Student: What is the starting design, and how does it sit on its target?

Tutor: It is a nanobody against a DRTGG domain-containing protein from Eubacteriales. Every structure and binding outcome here is computed rather than measured.

Student: These are the sequences, each numbered sequentially, without an antibody scheme.

Target: MLVSEIMKTVNATLLTKDLPGQRDISHAFSADMMSDVLAYADSHMLLITGLSNPQTIRTAEMLDISCVLYVRGKKPDELSLAMAKRNGITVLCSNLSMFDACGLLYQAGIRGGIINNGE

Nanobody: QVQLVESGGGLVQAGGSLRLSCAASGRGADRLSMAWFRQAPGKEREFVAAVDHDGSTYYADSVKGRFTISRDNAKNTVFLQMNSLKPEDTAVYYCAASAFFDPDDPESGWWYWGQGTQVTVSS

A model of the two together, with the target as the first chain:
């Protein structure tokens, strides 16, 4: 899915309007614990979270994640948004719950990926 | 999963020096902020020093001028050089790590912890 299609699907607002280009996203990881994101997410995934502190964008930067969707009407603080723009990270915000955002994206074809590589 | 392993603890006389090491391994460990905490018997664990992911360093007031935190970029290892040791520095020293360090709230937000290393300063 392109970023524009994700925005329509979950009624998201784009907070990084000055960033160029569309991303083609097929997988997502949703969590509020950034240690789980660090352990299990990959650079090509959409990160879906309600955690609005600077740990979210710092974690996305570490994994080279290019797109973050905040849910429950959460928004990055000023430091987080500056960090995202500096690193070319697209930031979306939706008023939907995490469950509803994930459900709508799953219906549209987004998948979660593999959690345990040994199984 | 990030793992932290401390070493370098031991027994030292007051006024002496020790150097603690914390080796970090696992996905993303090279990009984390890292800190030292300590816990004396019967006391709460307290912040000692941190080096954030950009290399900036921070210290508790009780150790400023005596302790130095540093990072070896090549080995993913953080050090605590402890000089002019006092009996009050006797504690188990813990290494901690997370993605972001807040200097205004140094006690919170730590994801990974080592097992600790004992430091005993005799008078």
């Amino acid at each position: 899915m392109l970023v524009s299609e994700i925005m329509k699907t979950v009624n998201a607002t784009l907070l990084t309007k000055d960033l160029p280009g569309q991303r083609d996203i097929s997988h997502a990881f949703s969590a509020d614990m950034m240690s789980d994101v660090l352990a299990y997410a990959d650079s090509h995934m959409l990160l879906i979270t309600g955690l609005s502190n600077p740990q979210t964008i710092r974690t996305a930067e570490m994994l080279d994640i290019s797109c973050v969707l905040y849910v429950r009407g959460k928004k990055p603080d000023e430091l987080s948004l500056a960090m995202a723009k500096r690193n070319g990270i697209t930031v979306l915000c939706s008023n939907l719950s995490m469950f509803d955002a994930c459900g709508l994206l799953y219906q549209a074809g987004i998948r979660g990926g593999i959690i345990n590589n040994g199984e | 999963q990030v793992q932290l392993v401390e070493s370098g603890g031991g027994l030292v006389q007051a006024g002496g020096s020790l150097r603690l090491s914390c080796a970090a391994s696992g996905r993303g460990a090279d990009r984390l902020s890292m800190a030292w905490f300590r816990q004396a018997p019967g006391k709460e664990r307290e912040f000692v020093a941190a080096v954030d992911h950009d290399g900036s360093t921070y210290y508790a007031d009780s150790v400023k001028g005596r302790f130095t935190i540093s990072r070896d970029n090549a080995k993913n290892t953080v050090f605590l050089q402890m000089n002019s040791l006092k009996p009050e520095d006797t504690a188990v020293y813990y290494c901690a790590a997370s993605a972001f360090f807040d200097p205004d709230d140094p006690e919170s937000g730590w994801w990974y912890w080592g097992q600790g290393t004992q430091v005993t300063v005799s008078s």

Tutor: In CDR1, the binder's Arg27 hydrogen-bonds to the target backbone at Leu38, Ala39 and Ala41 and forms a salt bridge with Asp42, while Arg31 and Leu32 rest on the target's Met62. His53 in CDR2 and Ala99 in CDR3 lean on the target's Arg58. Also in CDR3, Phe100, Gly109 and Trp111 surround the target's Gln55. Each trial is compared with the reference, the best design so far.

Student: Suppose Gly28Ile is introduced. What happens to binding?

Tutor: Predicted binding decreases. Gly28 in CDR1 only grazes the target's Leu38 and Met62, and with isoleucine there is no reliable placement. Its branching next to the backbone may suit this loop poorly.

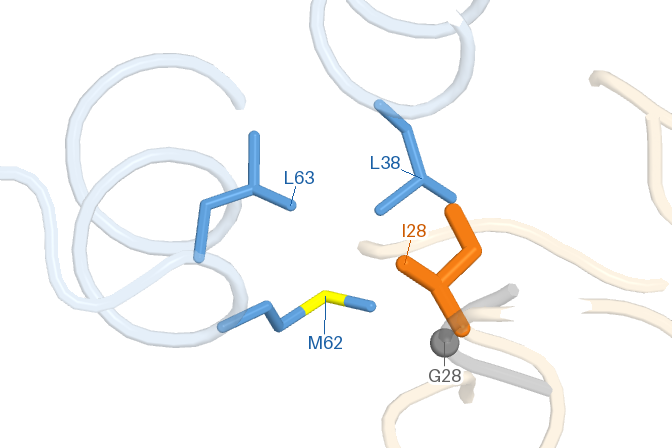
Gly28Ile overlaid on the reference pose by target Leu38, Met62 and Leu63, with the old residue gray, the new orange and the target blue. In every panel, a dashed line is a polar contact in that particular model; the text follows the consensus of the predictions, so the two can differ.

Student: Does Arg31Tyr + Gly109Ile tighten or loosen the modelled complex?

Tutor: It loosens it, leaving the pose uncertain. Arg31 hydrogen-bonds to the target backbone at Glu61 and Met62, and Gly109's backbone bonds to the target's Gln55. Either substitution could disturb those bonds.

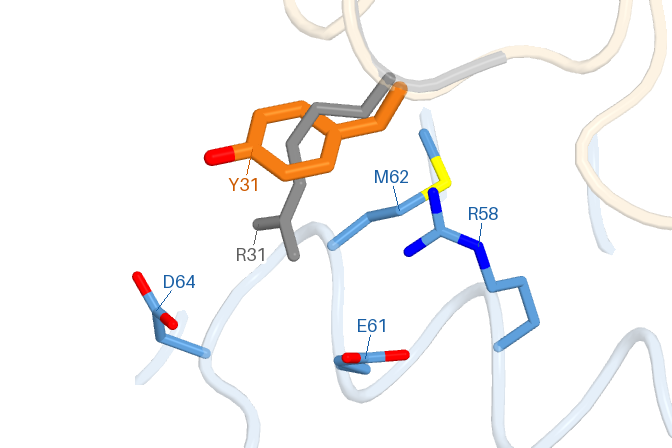
Arg31Tyr overlaid on the reference pose by target Arg58, Glu61 and Met62.

Student: Where does His53Trp + Asp54Glu stand relative to the reference?

Tutor: About level in predicted binding, so neither is kept. Tryptophan lies against the target's Arg58 as histidine does, and the binder's position 54 makes no lasting contact with either acid.

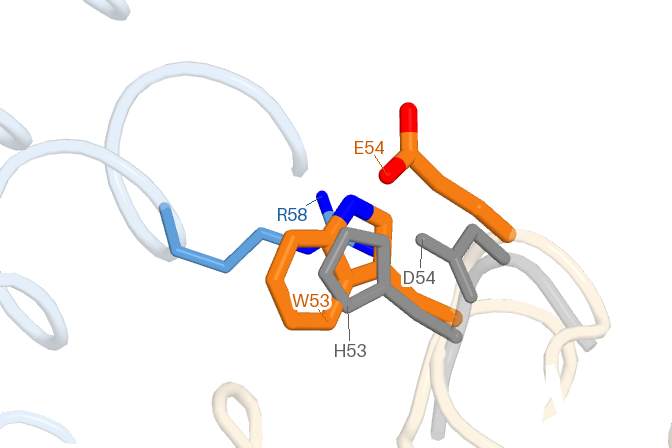
His53Trp + Asp54Glu, with target Arg58.

Student: In what direction, if any, would Arg31Tyr + Phe100Arg move binding?

Tutor: Downward in the prediction, with no dependable pose. Besides replacing Arg31, this puts a charge where Phe100 touches the target's Pro54, Gln55 and Leu79. Both pairs containing Tyr31 fall behind, but neither isolates it.

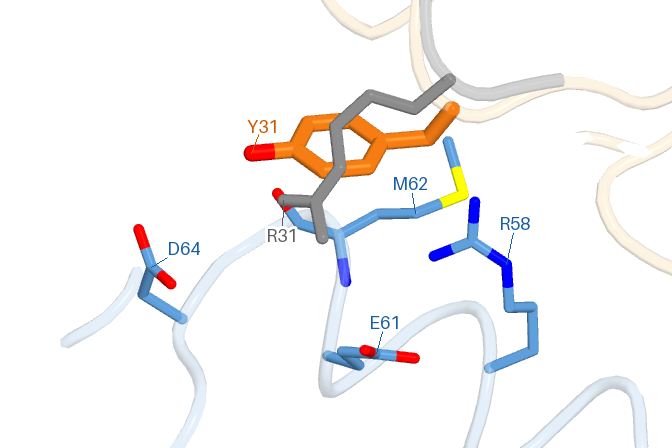
Arg31Tyr overlaid on the reference pose near target Arg58, Met62 and Asp64.

Student: With Arg31Lys + His53Tyr, would binding suffer?

Tutor: No, it is predicted to improve, and this becomes the reference. Lys31 keeps the backbone bond to the target's Arg58 and the contacts with Met62. It loses the bond to Glu61, but also arginine's close approach to the positive Arg58. Tyr53 takes over the packing against Arg58. Less repulsion or a better-suited ring could explain the gain.

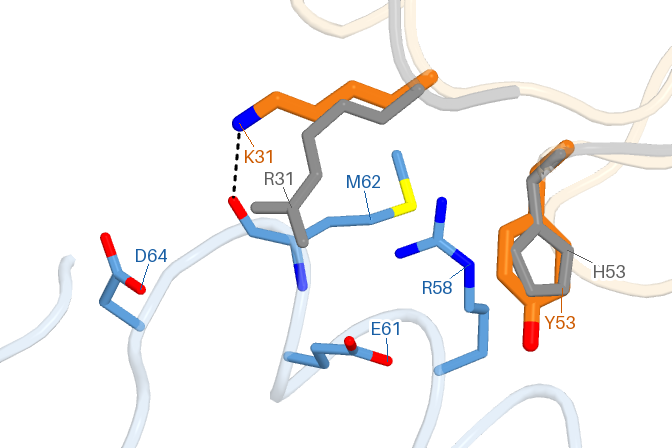
Arg31Lys + His53Tyr, with target Arg58, Glu61 and Met62.

Student: Does Arg27Leu + Gly28Asp gain or lose affinity?

Tutor: It loses a great deal of predicted affinity and has no trustworthy pose. Leucine cannot supply Arg27's hydrogen bonds or salt bridge, and aspartate brings charge beside the target's hydrophobic Leu38 and Met62. Both may hurt.

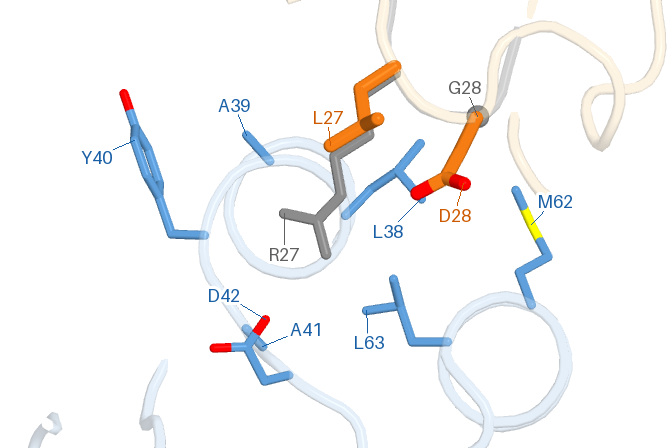
Arg27Leu + Gly28Asp overlaid on the reference pose by target Leu38, Asp42 and Met62.

Student: What happens with Arg27Ile + Gly109Leu?

Tutor: Predicted binding decreases sharply, and the placement is unresolved. Position 27 again loses its hydrogen-bond donors, while leucine may crowd the spot where Gly109 meets the target's Gln55.

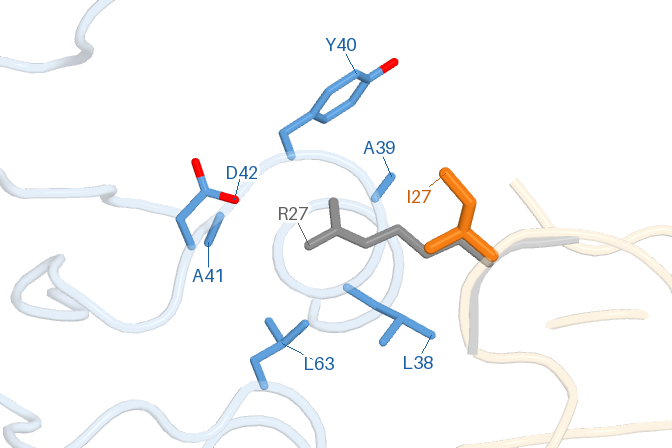
Arg27Ile overlaid on the reference pose by target Leu38, Ala39, Ala41 and Asp42.

Student: Does Gly28Val + Trp111Asp tighten or loosen the complex?

Tutor: It greatly loosens the modelled complex, and no convincing pose emerges. Trp111 covers the target's Met34, Ser35 and Gln55 and hydrogen-bonds to Gln55, coverage a small acid cannot match. Valine, branched like isoleucine, may add to the loss.

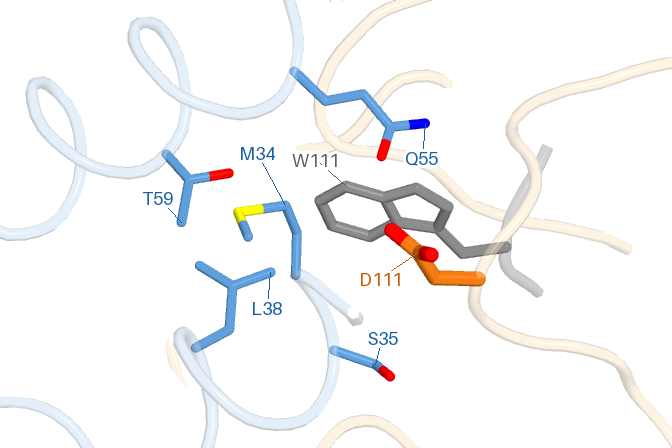
Trp111Asp, with target Met34, Ser35 and Gln55.

Student: Where does Tyr53Asp stand?

Tutor: Behind the reference in predicted binding, with an uncertain pose. An acid might seem a natural partner for the target's Arg58, but this CDR2 position apparently benefits more from a ring lying against the arginine.

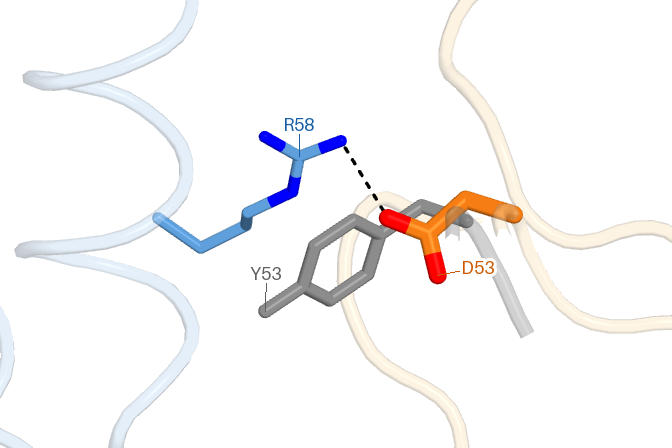
Tyr53Asp, with target Arg58.

Student: Which way would Arg27Tyr + Phe100Tyr move binding?

Tutor: Downward, by the prediction, with no reliable placement. Tyr27 gives up the salt bridge to the target's Asp42, and Tyr100 adds a hydroxyl to a ring that sits by the target's Pro54 and Leu79. Their effects cannot be separated.

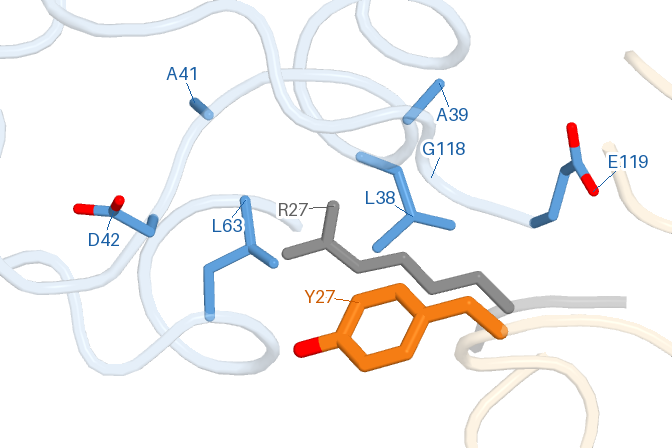
Arg27Tyr, with target Leu38, Ala39, Ala41 and Asp42.

Student: Would binding suffer with Ser98Ala + Trp111Asp?

Tutor: Yes, heavily in the model, and the pose is in doubt. Ser98 in CDR3 only brushes the target's Gln55, so losing Trp111's broad contact is the likelier cause, especially as both pairs containing Asp111 fall far behind.

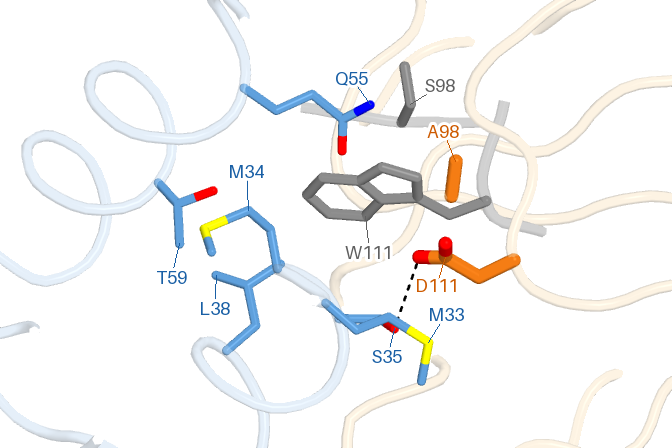
Ser98Ala + Trp111Asp, with target Met34, Ser35 and Gln55.

Student: Does Gly28Leu gain or lose affinity?

Tutor: It gains predicted affinity and becomes the reference. Where glycine hardly reaches the target, leucine nestles against Leu38, Met62 and Leu63. Shape seems to matter as well as hydrophobicity, since leucine branches farther from the backbone than isoleucine, although isoleucine's trial uses an earlier reference.

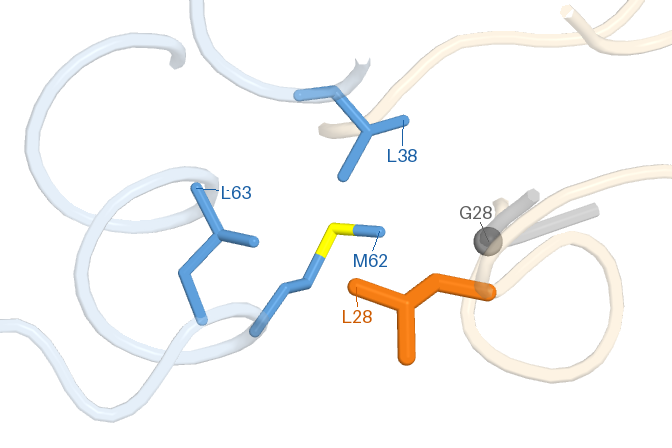
Gly28Leu, with target Leu38, Met62 and Leu63.

Student: Suppose Tyr112Asn is introduced. What follows?

Tutor: Predicted binding decreases steeply. Tyr112 in CDR3 only skims the target's Ser35 and Leu38, and asparagine makes no lasting contact. Yet neighbouring Trp111 also loses its packing on Met34 and Gln55, suggesting that tyrosine holds it in place.

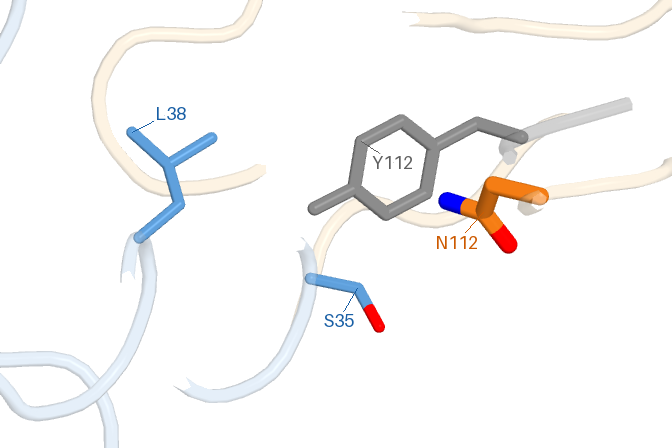
Tyr112Asn, with target Ser35 and Leu38.

Student: Does Arg27Lys + Phe100Ser tighten or loosen the complex?

Tutor: It tightens the modelled complex, and both are carried forward. Lys27 stays positive, but of arginine's bonds to the target backbone it keeps only the one to Leu38. Ser100 trades phenylalanine's packing on the target's Pro54, Gln55, Arg58, Leu79 and Met83 for a bond from its own backbone to Gln55, which the binder's Ala99 now touches too. CDR3 may settle better, but the contacts don't fully explain the gain, and neither substitution is isolated.

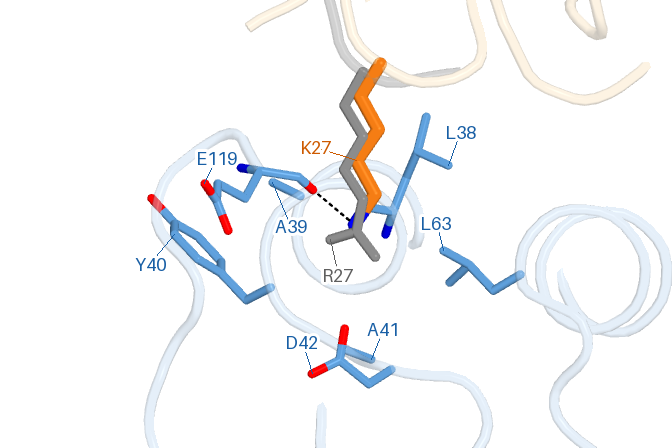
Arg27Lys, with target Leu38, Ala39, Ala41 and Asp42.

Student: Where does Ser98Ala alone stand?

Tutor: Ahead in predicted binding, so it becomes the reference. Ser98 by now hydrogen-bonds to the target's Gln55, whereas alanine scarcely touches it, and Ala99 loses its packing there too. The contacts don't account for this improvement.

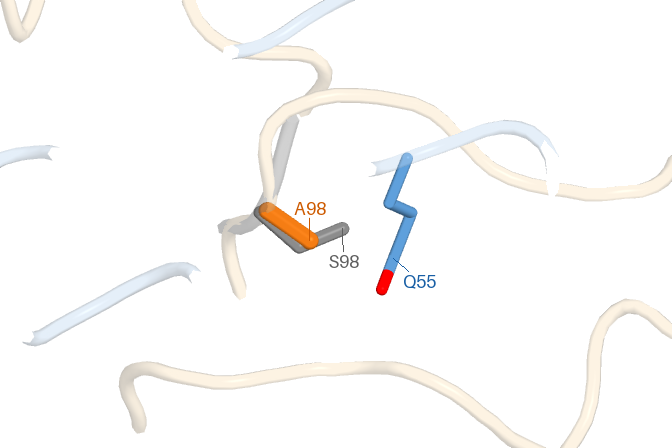
Ser98Ala, with target Gln55.

Student: In what direction, if any, would Ser56Asp move binding?

Tutor: Predicted binding stays about where it is, and the reference stands. Neither residue at this CDR2 position holds a contact with the target. Trp111 picks up packing on the target's Leu38, without evident benefit.

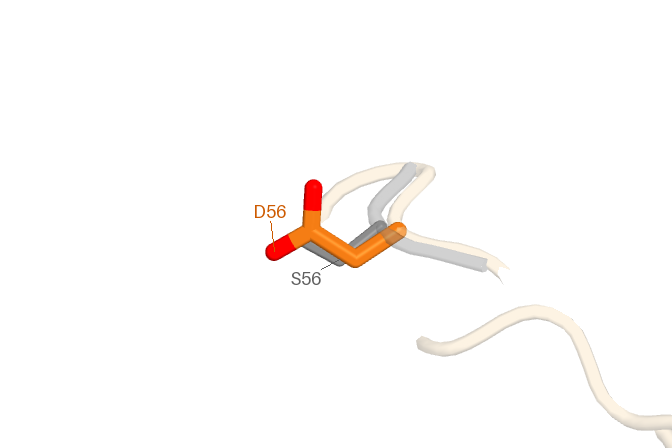
Ser56Asp, with no target residue near enough to draw.

Student: Which design is best overall?

Tutor: The one carrying Arg27Lys + Gly28Leu + Arg31Lys + His53Tyr + Ser98Ala + Phe100Ser. It is predicted to bind far better than the start, with a confidently modelled interface.

Final sequence: QVQLVESGGGLVQAGGSLRLSCAASGKLADKLSMAWFRQAPGKEREFVAAVDYDGSTYYADSVKGRFTISRDNAKNTVFLQMNSLKPEDTAVYYCAAAASFDPDDPESGWWYWGQGTQVTVSS

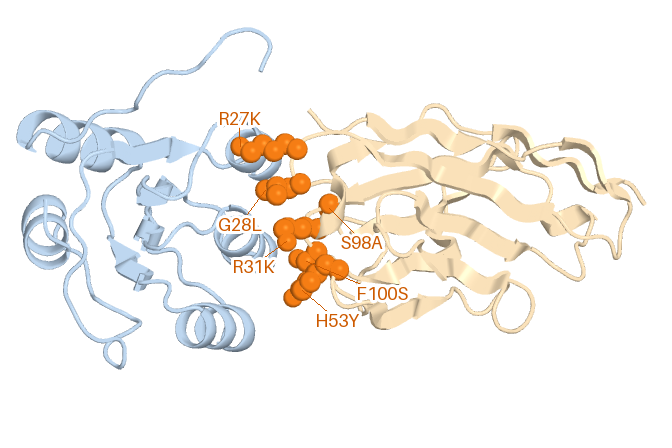
The whole final complex, with the target pale blue, the binder pale orange and the side chains that differ from the start as orange spheres.

Student: So what does this target want from a binder?

Tutor: The predictions favor leucine at binder position 28, against the target's hydrophobic Leu38, Met62 and Leu63, with Lys31 and Leu32 also on Met62. They favor a positive hydrogen-bond donor at 27, where lysine reaches the target backbone at Leu38 and Ala41 in the final model, and a ring such as Tyr53 against the target's Arg58. In CDR3, they favor Trp111 over the target's Met34, Ser35 and Gln55, with Tyr112 beside it, and small residues near Gln55: Ala98, Ser100 and Gly109. The preferences at 27, 31, 100 and 109 rest on paired substitutions and are less certain.

They disfavor isoleucine at 28, aspartate at 53 and asparagine at 112. On paired evidence alone, they also argue against aspartate at 111, uncharged replacements at 27, tyrosine at 31 and bulk at 109.